An antibody Fv modelled against a NifU C-terminal domain

The surface that the antibody covers combines a helical stretch of mixed nonpolar and hydroxyl side chains with a neighbouring strand and an acidic C-terminal tail. It belongs to a NifU C-terminal domain-containing protein of the NIF system for FeS cluster assembly, from the Patescibacteria group. Every complex described here is a model, and every binding outcome is a prediction drawn from such models, not a measurement.

Target sequence: MDQYQLTLKEVTDMFESCGCNANVSTPSSSQVVLTIQGPVSICPSSIFEEHVERAKELMQVAYPNISFHVEVVETEL

Starting Fv: VH: QVQLQQPGAELVKPGASVKLSCKASGYTFVYFGMHWVKQRPGHGLEWIGEIIAYIGYINYNEKIQKKATLTADKSSSTAFMQLSSLTSEDSAVYYCARARSPYGFDVWGAGTTVTVSS VL: DILLTQSPAILSVSPGERVSFSCRASQSVRKLLHWYQQRTNGSPRLLIKYATTSESGIPSRFSGSGSGTDFTLSINSVESEDIANYYCQQDYSSTPTFGSGTKLEIK

Co-folded model of the target and the binder:
Amino acid sequence: MDQYQLTLKEVTDMFESCGCNANVSTPSSSQVVLTIQGPVSICPSSIFEEHVERAKELMQVAYPNISFHVEVVETEL
Amino acid sequence: QVQLQQPGAELVKPGASVKLSCKASGYTFVYFGMHWVKQRPGHGLEWIGEIIAYIGYINYNEKIQKKATLTADKSSSTAFMQLSSLTSEDSAVYYCARARSPYGFDVWGAGTTVTVSS
Amino acid sequence: DILLTQSPAILSVSPGERVSFSCRASQSVRKLLHWYQQRTNGSPRLLIKYATTSESGIPSRFSGSGSGTDFTLSINSVESEDIANYYCQQDYSSTPTFGSGTKLEIK
């Protein structure tokens, strides 16, 4: 598994601790989107934001000079 | 409709304890944090603590004398806050509020007015 | 704890005027800053979440701006129903805190 795949795995694993699925997509050559789906509010806001910030850091290394966006889809409830 | 039901008032004597309830309806109770907030007359809002029943997470405001114990009953979708060793400084309105991470407190109860008097 | 300083304590404006509420955090809270309205004898009501996003059902005259340490809530044309106290709140830290509030009065 190359460094890129290891980075993606670390990002997705962080959100699984909140019971969420995380998926990375590249809808254009200038965008990377992290979609987080699930019962997001199981995590306290401070912990969730910490995970988002860590994901941004990891993705910036993996995708330098590209816009990074996070989408949150709360699917229960 | 998402709702949080709280009793309107509690009258208690100094030194006693009271257990305040917050009954949730219209959503899956265990998937959201329940927060408790104190407001004395003419004062602002003071955060007391939170409980997230699904993961068993409880967090208290460490800057405040520990008066509160938070519990939850999953089967009745009800959060509880017990206040102990009551004094006149504990006379306040106590709100429960649902947190939707990372977007703050989107649903509030009507509040319970606790009056501590001899 | 993260201190939220709201100023001024009282805003007094005429109907139809634009008004702005200030909230300054003692350290960065990124965008985890939320605004609430509390009318006399009422519960707080979420207006603006995540610094700039309007909560569902909130009139479009309310808007939020800022990130980091300096935040603003604005009402672009004040109405009589807007008479209330307004509070900012952060949940960036594990101990959420509220500002002391700003009271809006209509002349």
């Amino acid at each position: 598994m190359d460094q890129y795949q290891l980075t993606l795995k670390e990002v997705t694993d962080m959100f699984e601790s909140c019971g969420c699925n995380a998926n990375v997509s590249t809808p254009s050559s200038s965008q990377v989107v992290l979609t987080i789906q699930g019962p997001v509010s199981i995590c306290p806001s401070s912990i969730f934001e910490e995970h988002v910030e860590r994901a941004k850091e990891l993705m910036q290394v993996a995708y330098p000079n590209i816009s990074f966006h996070v989408e949150v889809v709360e699917t229960e409830l | 409709q998402v709702q949080l039901q709280q009793p309107g008032a509690e009258l208690v004597k100094p030194g006693a304890s009271v257990k305040l309830s917050c009954k949730a309806s219209g959503y899956t109770f265990v998937y959201f944090g329940m927060h408790w907030v104190k407001q004395r007359p003419g004062h602002g809002l003071e955060w007391i603590g939170e409980i997230i029943a699904y993961i068993g997470y409880i967090n208290y405001n460490e800057k405040i004398q520990k008066k509160a114990t938070l519990t939850a009953d999953k089967s009745s979708s009800t959060a509880f806050m017990q206040l102990s060793s009551l004094t006149s400084e504990d006379s306040a309105v106590y709100y429960c509020a649902r947190a939707r991470s990372p977007y703050g407190f989107d649903v509030w109860g009507a509040g319970t007015t606790v009056t501590v008097s001899s | 704890d993260i201190l939220l300083t709201q100023s001024p304590a009282i805003l007094s404006v005429s109907p139809g005027e634009r008004v702005s509420f200030s909230c300054r955090a003692s350290q960065s809270v990124r965008k985890l800053l939320h605004w609430y309205q509390q009318r006399t004898n009422g519960s707080p009501r979420l207006l603006i979440k995540y610094a700039t996003t309007s909560e569902s059902g909130i009139p479009s005259r309310f808007s939020g701006s800022g990130s980091g340490t300096d935040f603003t809530l604005s009402i672009n044309s004040v109405e009589s129903e807007d008479i209330a106290n307004y509070y900012c709140q952060q949940d960036y830290s594990s101990t959420p805190t509220f500002g002391s509030g700003t009271k809006l009065e209509i002349k």

Residues are numbered sequentially along each chain, not by an antibody convention. At the start, the heavy chain covers target residues Pro39 to Phe48 and the tail, while the light chain meets target Ser45, Glu49 and Glu53. Each mutant is made from, and compared with, the best design so far, called the reference.

Heavy-chain Ser101Thr, in CDR-H3, appears beneficial to predicted binding. Serine hydrogen-bonds to target Ser41, Cys43 and Ser45. Threonine keeps the backbone hydrogen bond to Ser41 and the bond to the Cys43 backbone, gives up Ser45, and packs against Val40, Ser41 and Phe48. Its extra methyl group probably fills nonpolar space while preserving the hydroxyl. Although heavy-chain Arg100 loses its salt bridge to target Glu74, this mutant becomes the reference.

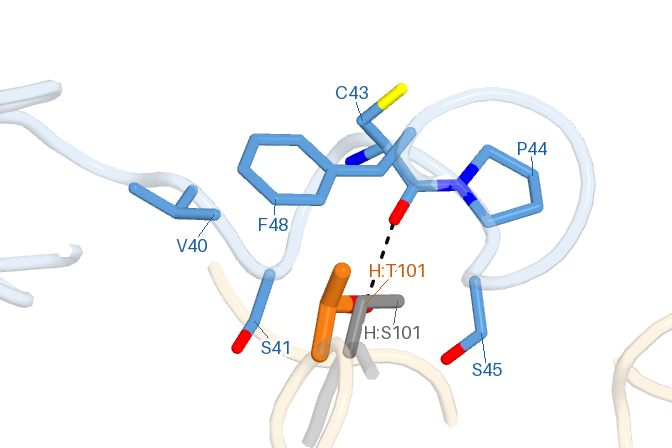
Heavy-chain Ser101Thr near target Val40, Ser41, Cys43, Ser45 and Phe48, with the old side chain gray, the new one orange and target residues blue. The close-ups each come from a single predicted structure, whose polar contacts are dashed; a bond that most other predictions lack is treated as absent in the text.

The heavy-chain Tyr31Arg variant is predicted to keep its affinity. Both residues, in CDR-H1, lie against target Ile42 and Glu76 and make a backbone-to-backbone hydrogen bond with Ile42, which needs no particular side chain. The added positive charge finds no salt bridge, and the reference stands.

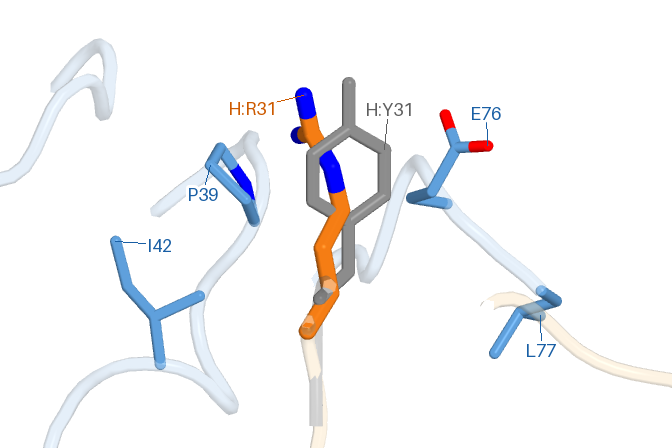
Heavy-chain Tyr31Arg beside target Pro39, Ile42, Glu76 and Leu77.

Heavy-chain Thr101Tyr, within the binding region, strongly disfavors modelled binding. The Fv adopts a different pose, in which tyrosine touches target Ile42 and bonds backbone to backbone with Gly19, abandoning the contacts with Val40, Ser41, Cys43 and Phe48. The ring is probably too large for the niche that threonine occupies, and the mutation is dropped.

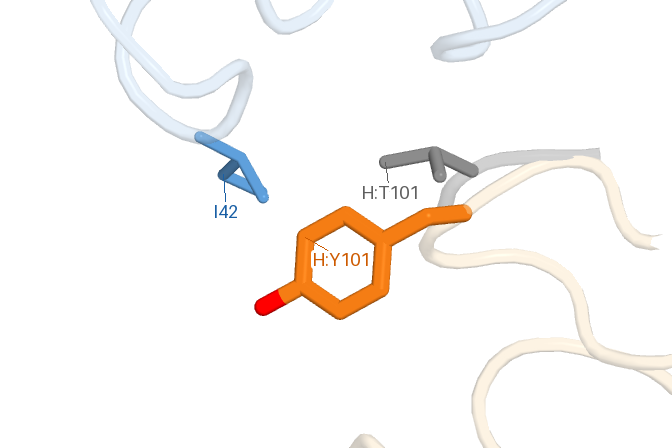
Heavy-chain Thr101Tyr near target Ile42, with the two designs superimposed.

Following light-chain Ser94Ala, predicted binding is essentially unaltered. This CDR-L3 position only grazes target Ser46, with or without its hydroxyl, so little seems to be at stake. Serine stays.

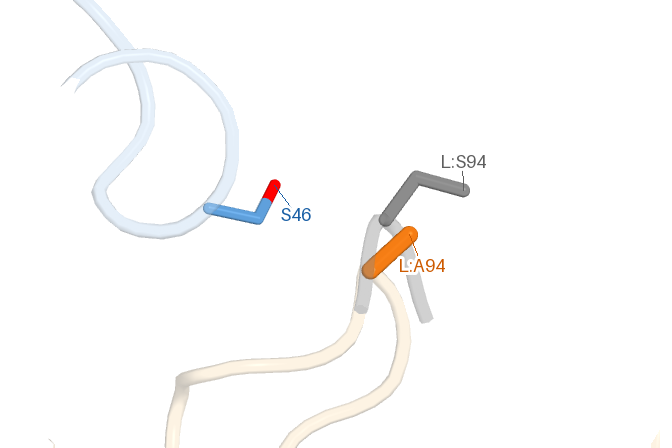
Light-chain Ser94Ala next to target Ser46.

With heavy-chain Tyr31Lys and light-chain Tyr50Arg and Asp91Tyr, the modelled complex is likely far looser than the reference. No reliable pose emerges, and the set is discarded. In the reference, Tyr31 meets target Ile42 and Glu76, Tyr50 in CDR-L2 skims Glu49, and Asp91 in CDR-L3 hydrogen-bonds to Ser45. Replacing that compact carboxylate with a ring is a plausible cause, but the three effects cannot be separated.

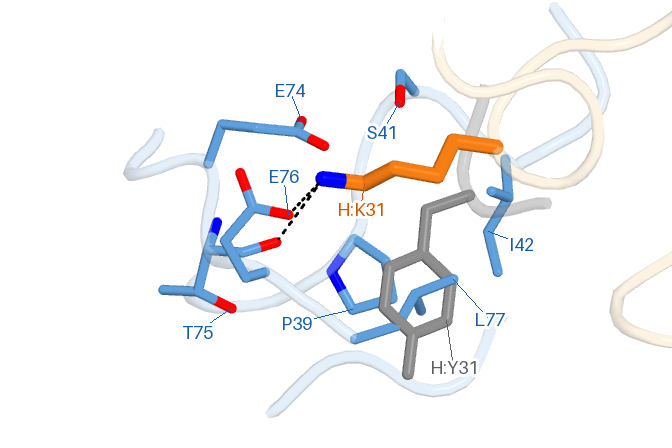
Heavy-chain Tyr31Lys among target Pro39, Ile42, Glu76 and Leu77.

Light-chain Arg30Lys has no appreciable effect on predicted binding. From CDR-L1, either residue rests against target Glu53 and forms a salt bridge with it. The positive charge seems to serve equally well on either side chain, and arginine is retained.

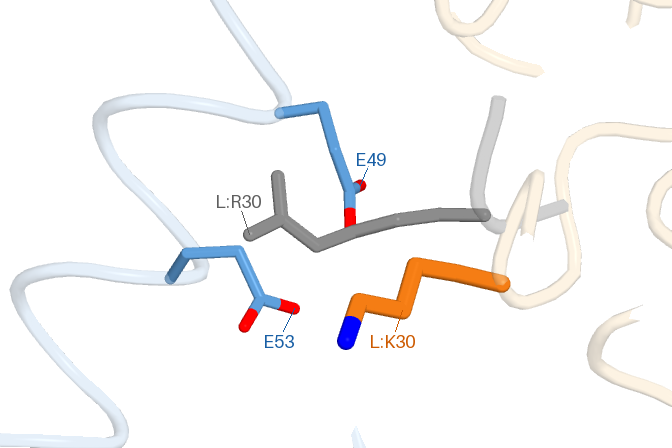
Light-chain Arg30Lys facing target Glu49 and Glu53.

Heavy-chain Thr28Phe and Thr101Arg with light-chain Tyr50Phe appear inconsequential for predicted binding strength, yet the pose changes. In CDR-H1, position 28 trades its hydrogen bond to target Glu76 for contacts with Lys9, Glu10 and Asp13. Arg101 leaves the threonine niche and bonds backbone to backbone with target Ser17 and Gly19, while Phe50 moves from Glu49 to Leu77. A different interface presumably compensates, so the tie does not show that the original site accepts these residues. The reference is unchanged.

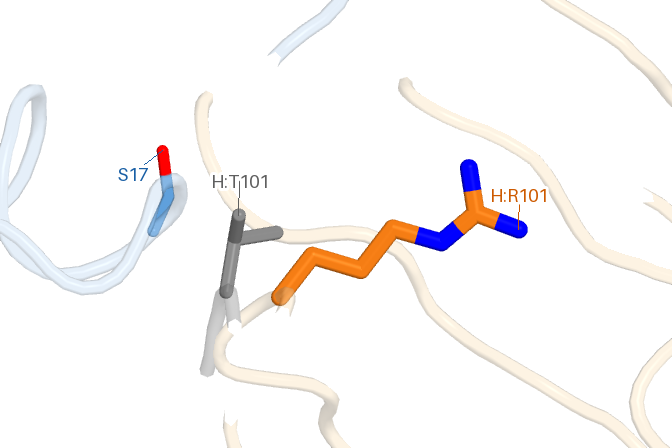
Heavy-chain Thr101Arg near target Ser17, with the two designs superimposed.

The heavy-chain Ile52Val variant is expected to retain its affinity. Isoleucine in CDR-H2 touches target Ile42 and Pro44, whereas valine, one carbon shorter, reaches only Ile42. The Pro44 contact seems dispensable at this position, but removing it gains nothing, and isoleucine remains.

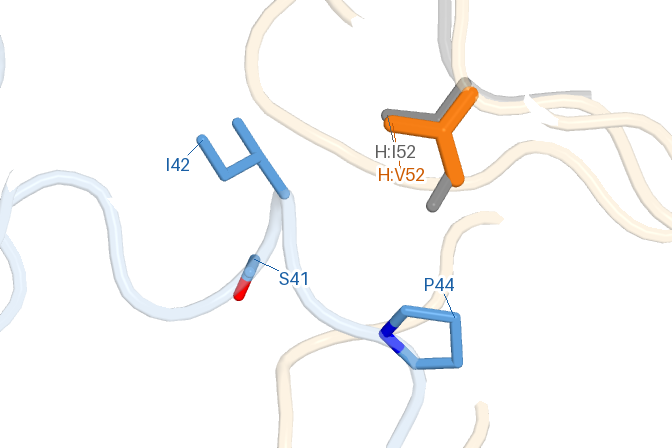
Heavy-chain Ile52Val beside target Ser41, Ile42 and Pro44.

Within the binding region, heavy-chain Phe32Tyr and Tyr103Thr with light-chain Asp91Tyr greatly disfavor predicted binding. The mutant has no dependable pose and is set aside. In the reference, Phe32 in CDR-H1 sits against target Ser41 and Glu74, Tyr103 in CDR-H3 brushes Val72, and Asp91 bonds to Ser45. The recurrence of Asp91Tyr adds to the suspicion against it, although an extra hydroxyl at 32 or the loss of the ring at 103 could also contribute.

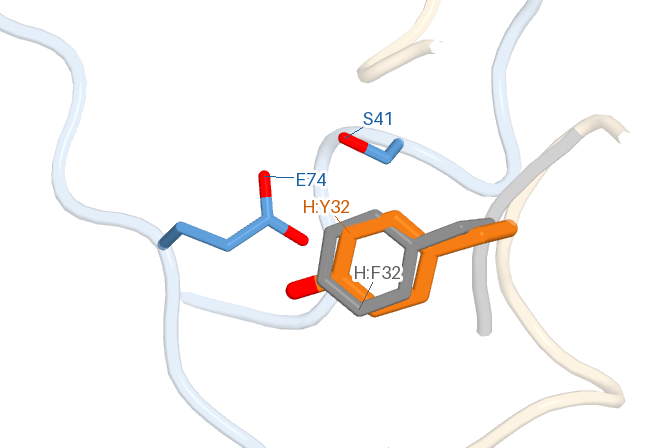
Heavy-chain Phe32Tyr by target Ser41 and Glu74, laid onto the reference pose.

After heavy-chain Thr28Leu and light-chain Leu32Ile and Asp91Thr, predicted binding is sharply reduced. No credible pose is found, and the reference holds. Leucine at 28 lacks the hydroxyl with which threonine can bond to target Glu76. Isoleucine moves the branch point of CDR-L1 residue 32, which lay against Ser45 and Glu49, and threonine at 91 removes the carboxylate beside Ser45. Even a small replacement for Asp91 thus accompanies a large loss, though again in company.

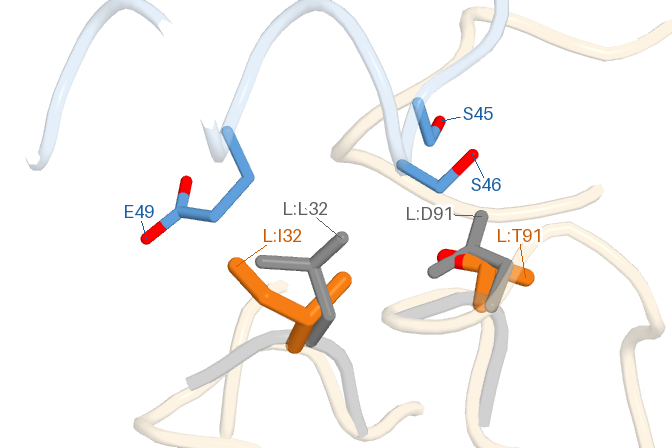
Light-chain Leu32Ile and Asp91Thr near target Ser45, Ser46 and Glu49, laid onto the reference pose.

The complex bearing heavy-chain Pro102Gln is predicted to be much looser than the reference. Proline packs against target Phe48, and with glutamine the Fv cannot be placed with confidence. Proline probably offers both a nonpolar face for the aromatic ring and a constraint on CDR-H3, neither of which a flexible polar residue supplies. Proline is kept.

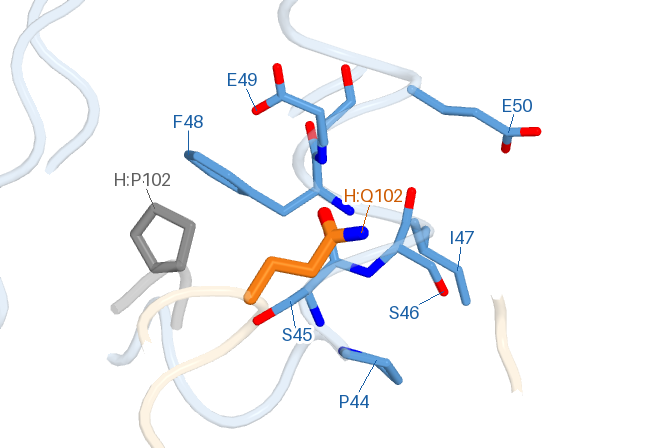
Heavy-chain Pro102Gln near target Ser45, Phe48 and Glu49, laid onto the reference pose.

Heavy-chain Tyr31Ser improves predicted binding. The backbone hydrogen bond and packing with target Ile42 disappear, and serine instead lies against Glu76 and Leu77, hydrogen-bonding to the Leu77 backbone. Nearby, heavy-chain Thr28 gains a backbone hydrogen bond to Glu76 and Phe32 packs against the same residue, while light-chain Tyr92 gains a hydrogen bond to target Glu53. A small polar residue apparently lets the tail settle against CDR-H1 in a way that tyrosine and arginine do not. This mutant is the new reference.

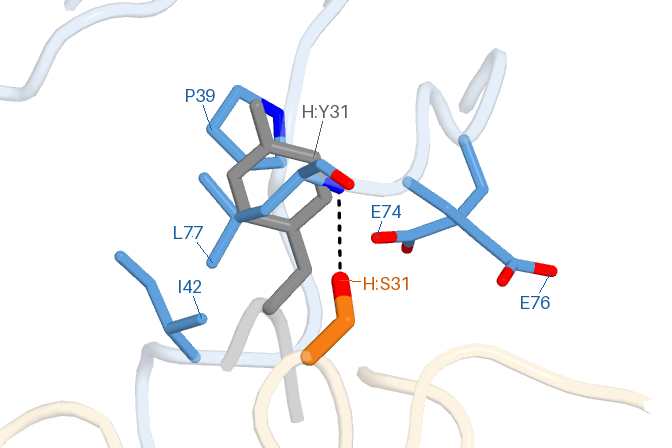
Heavy-chain Tyr31Ser among target Ile42, Glu74, Glu76 and Leu77.

Heavy-chain Tyr27Arg, Tyr54Gly and Pro102Glu together appear highly detrimental to predicted binding. The mutant yields no trustworthy pose and is rejected. Tyr27 in CDR-H1 only skirts target Glu76, but Tyr54 in CDR-H2 covers Ile42 and Leu77, and Pro102 covers Phe48 and Val72. Glycine strips away one nonpolar surface and glutamate puts a charge in place of the other. This agrees with the glutamine result at 102 without isolating a cause.

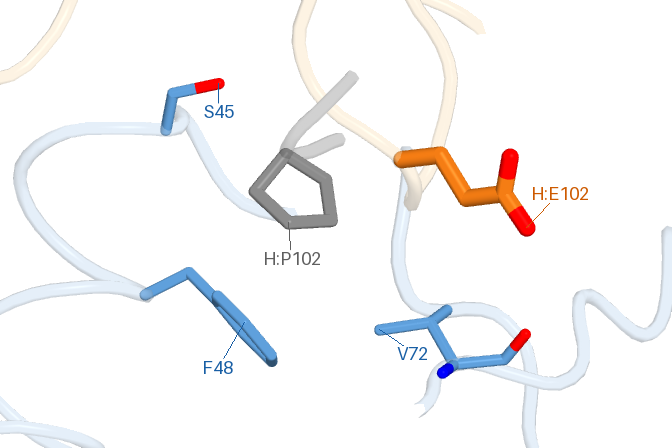
Heavy-chain Pro102Glu by target Ser45, Phe48 and Val72, laid onto the reference pose.

The heavy-chain Ile55Thr variant keeps about the same computed affinity. Isoleucine in CDR-H2 rests on target Ile42, which the smaller, more polar threonine scarcely reaches. Heavy-chain Ile52 and Tyr54 also cover Ile42, which may make this contact redundant. The mutation is not adopted.

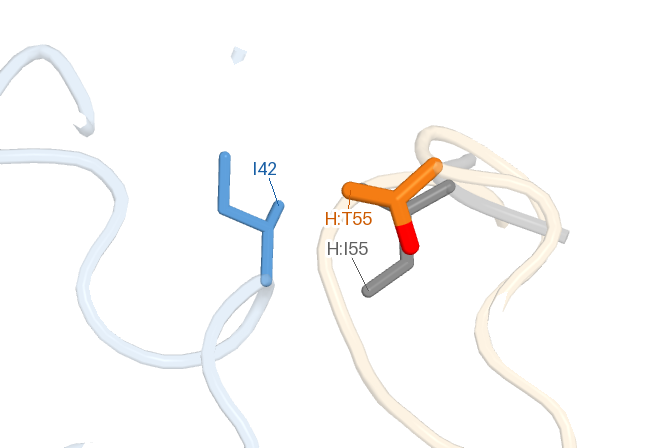
Heavy-chain Ile55Thr next to target Ile42.

Heavy-chain Ser31Tyr and Thr101Pro with light-chain Arg30Gly, all in the binding region, are predicted to disfavor binding severely. In the altered pose, Tyr31 leaves the tail for target Glu10, Met14, Ser17 and His51, and Pro101 makes only a backbone link to Gly19. Gly30 has no lasting contact where arginine formed a salt bridge with Glu53. Proline lacks both the hydroxyl and the backbone NH of threonine, which may matter, but the blame cannot be apportioned. None of the three is kept.

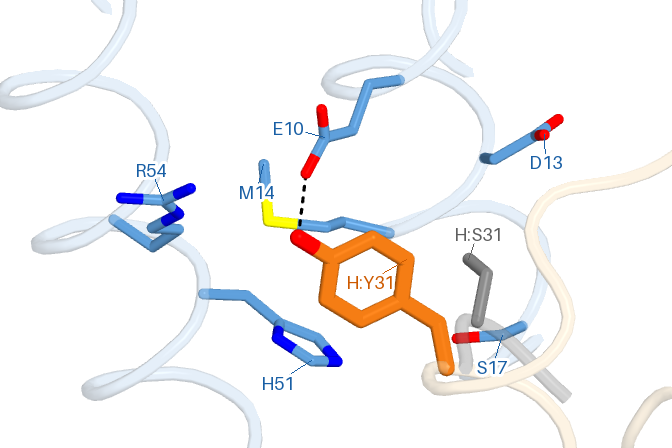
Heavy-chain Ser31Tyr near target Glu10, Met14, Ser17 and His51, with the two designs superimposed.

Following heavy-chain Ser31Leu, predicted binding is reduced. Leucine packs against target Pro39, Ile42 and Glu76 and restores the backbone bond with Ile42, but loses the bond to Leu77. Light-chain Tyr92 lets go of target Glu53, while light-chain Tyr50 gains a hydrogen bond to Glu49. The arrangement resembles that with tyrosine or arginine at 31, suggesting that serine's hold on the tail is worth more than added bulk. Serine stays.

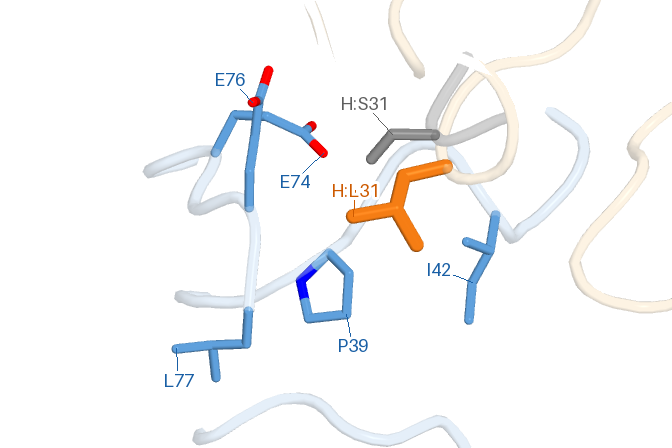
Heavy-chain Ser31Leu among target Pro39, Ile42, Glu76 and Leu77.

With heavy-chain Arg100Lys and light-chain Leu32Met and Tyr92Lys, the modelled complex is likely tighter than the reference. Lys100 in CDR-H3 lies against target Glu74, which arginine only brushed, and Met32 preserves the packing on Ser45 and Glu49. Lys92 in CDR-L3 keeps contact with Glu49 but loses Glu53, and light-chain Asp91 now bonds to Ser45 through its backbone. The added positive charge may suit this acidic surface, although neither lysine forms a salt bridge and the contacts do not clearly explain the gain. All three mutations are carried forward, with none singled out.

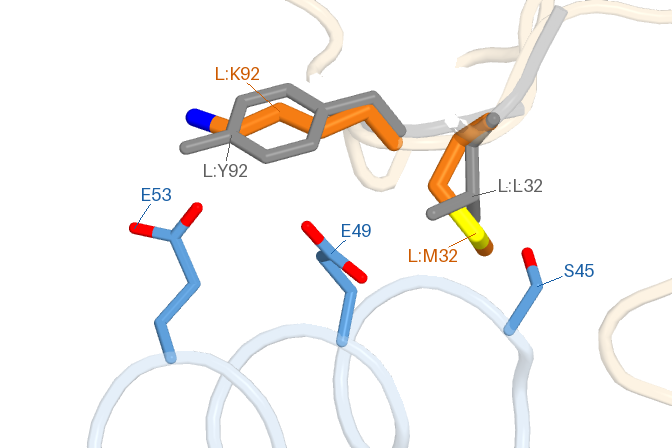
Light-chain Tyr92Lys and Leu32Met facing target Ser45, Glu49 and Glu53.

This mutant is the best design overall, with a confidently modelled interface and far better predicted binding than the starting Fv. It carries heavy-chain Tyr31Ser, Arg100Lys and Ser101Thr and light-chain Leu32Met and Tyr92Lys.

Final Fv: VH: QVQLQQPGAELVKPGASVKLSCKASGYTFVSFGMHWVKQRPGHGLEWIGEIIAYIGYINYNEKIQKKATLTADKSSSTAFMQLSSLTSEDSAVYYCARAKTPYGFDVWGAGTTVTVSS VL: DILLTQSPAILSVSPGERVSFSCRASQSVRKMLHWYQQRTNGSPRLLIKYATTSESGIPSRFSGSGSGTDFTLSINSVESEDIANYYCQQDKSSTPTFGSGTKLEIK

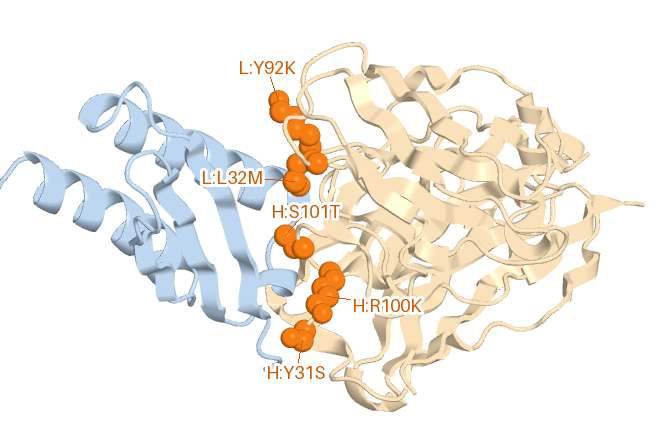
The final complex, with the target pale blue, the binder pale orange and side chains that differ from the start shown as orange spheres.

The predictions favor a compact CDR-H3 at the centre of this site. Heavy-chain Thr101 combines hydrogen bonds to target Ser41 and Cys43 with packing on Val40 and Phe48, and Pro102 covers Phe48 and Val72. At the target's tail they favor small hydroxyl residues, above all heavy-chain Ser31, with Thr28 bonding to Glu76. Heavy-chain CDR-H2 gives target Ile42 and Pro44 a nonpolar cover that tolerates trimming at 52 or 55.

The acidic rim suits basic side chains: light-chain Arg30, which finally pairs with target Glu49, and the lysines at heavy-chain 100 and light-chain 92, supported only jointly with light-chain Met32. Light-chain Asp91 is best left beside target Ser45, though it was never changed alone. The models argue against bulk at heavy-chain 31, against polar replacements for Pro102, and against large residues or proline at 101, each of which accompanies a move away from this pose.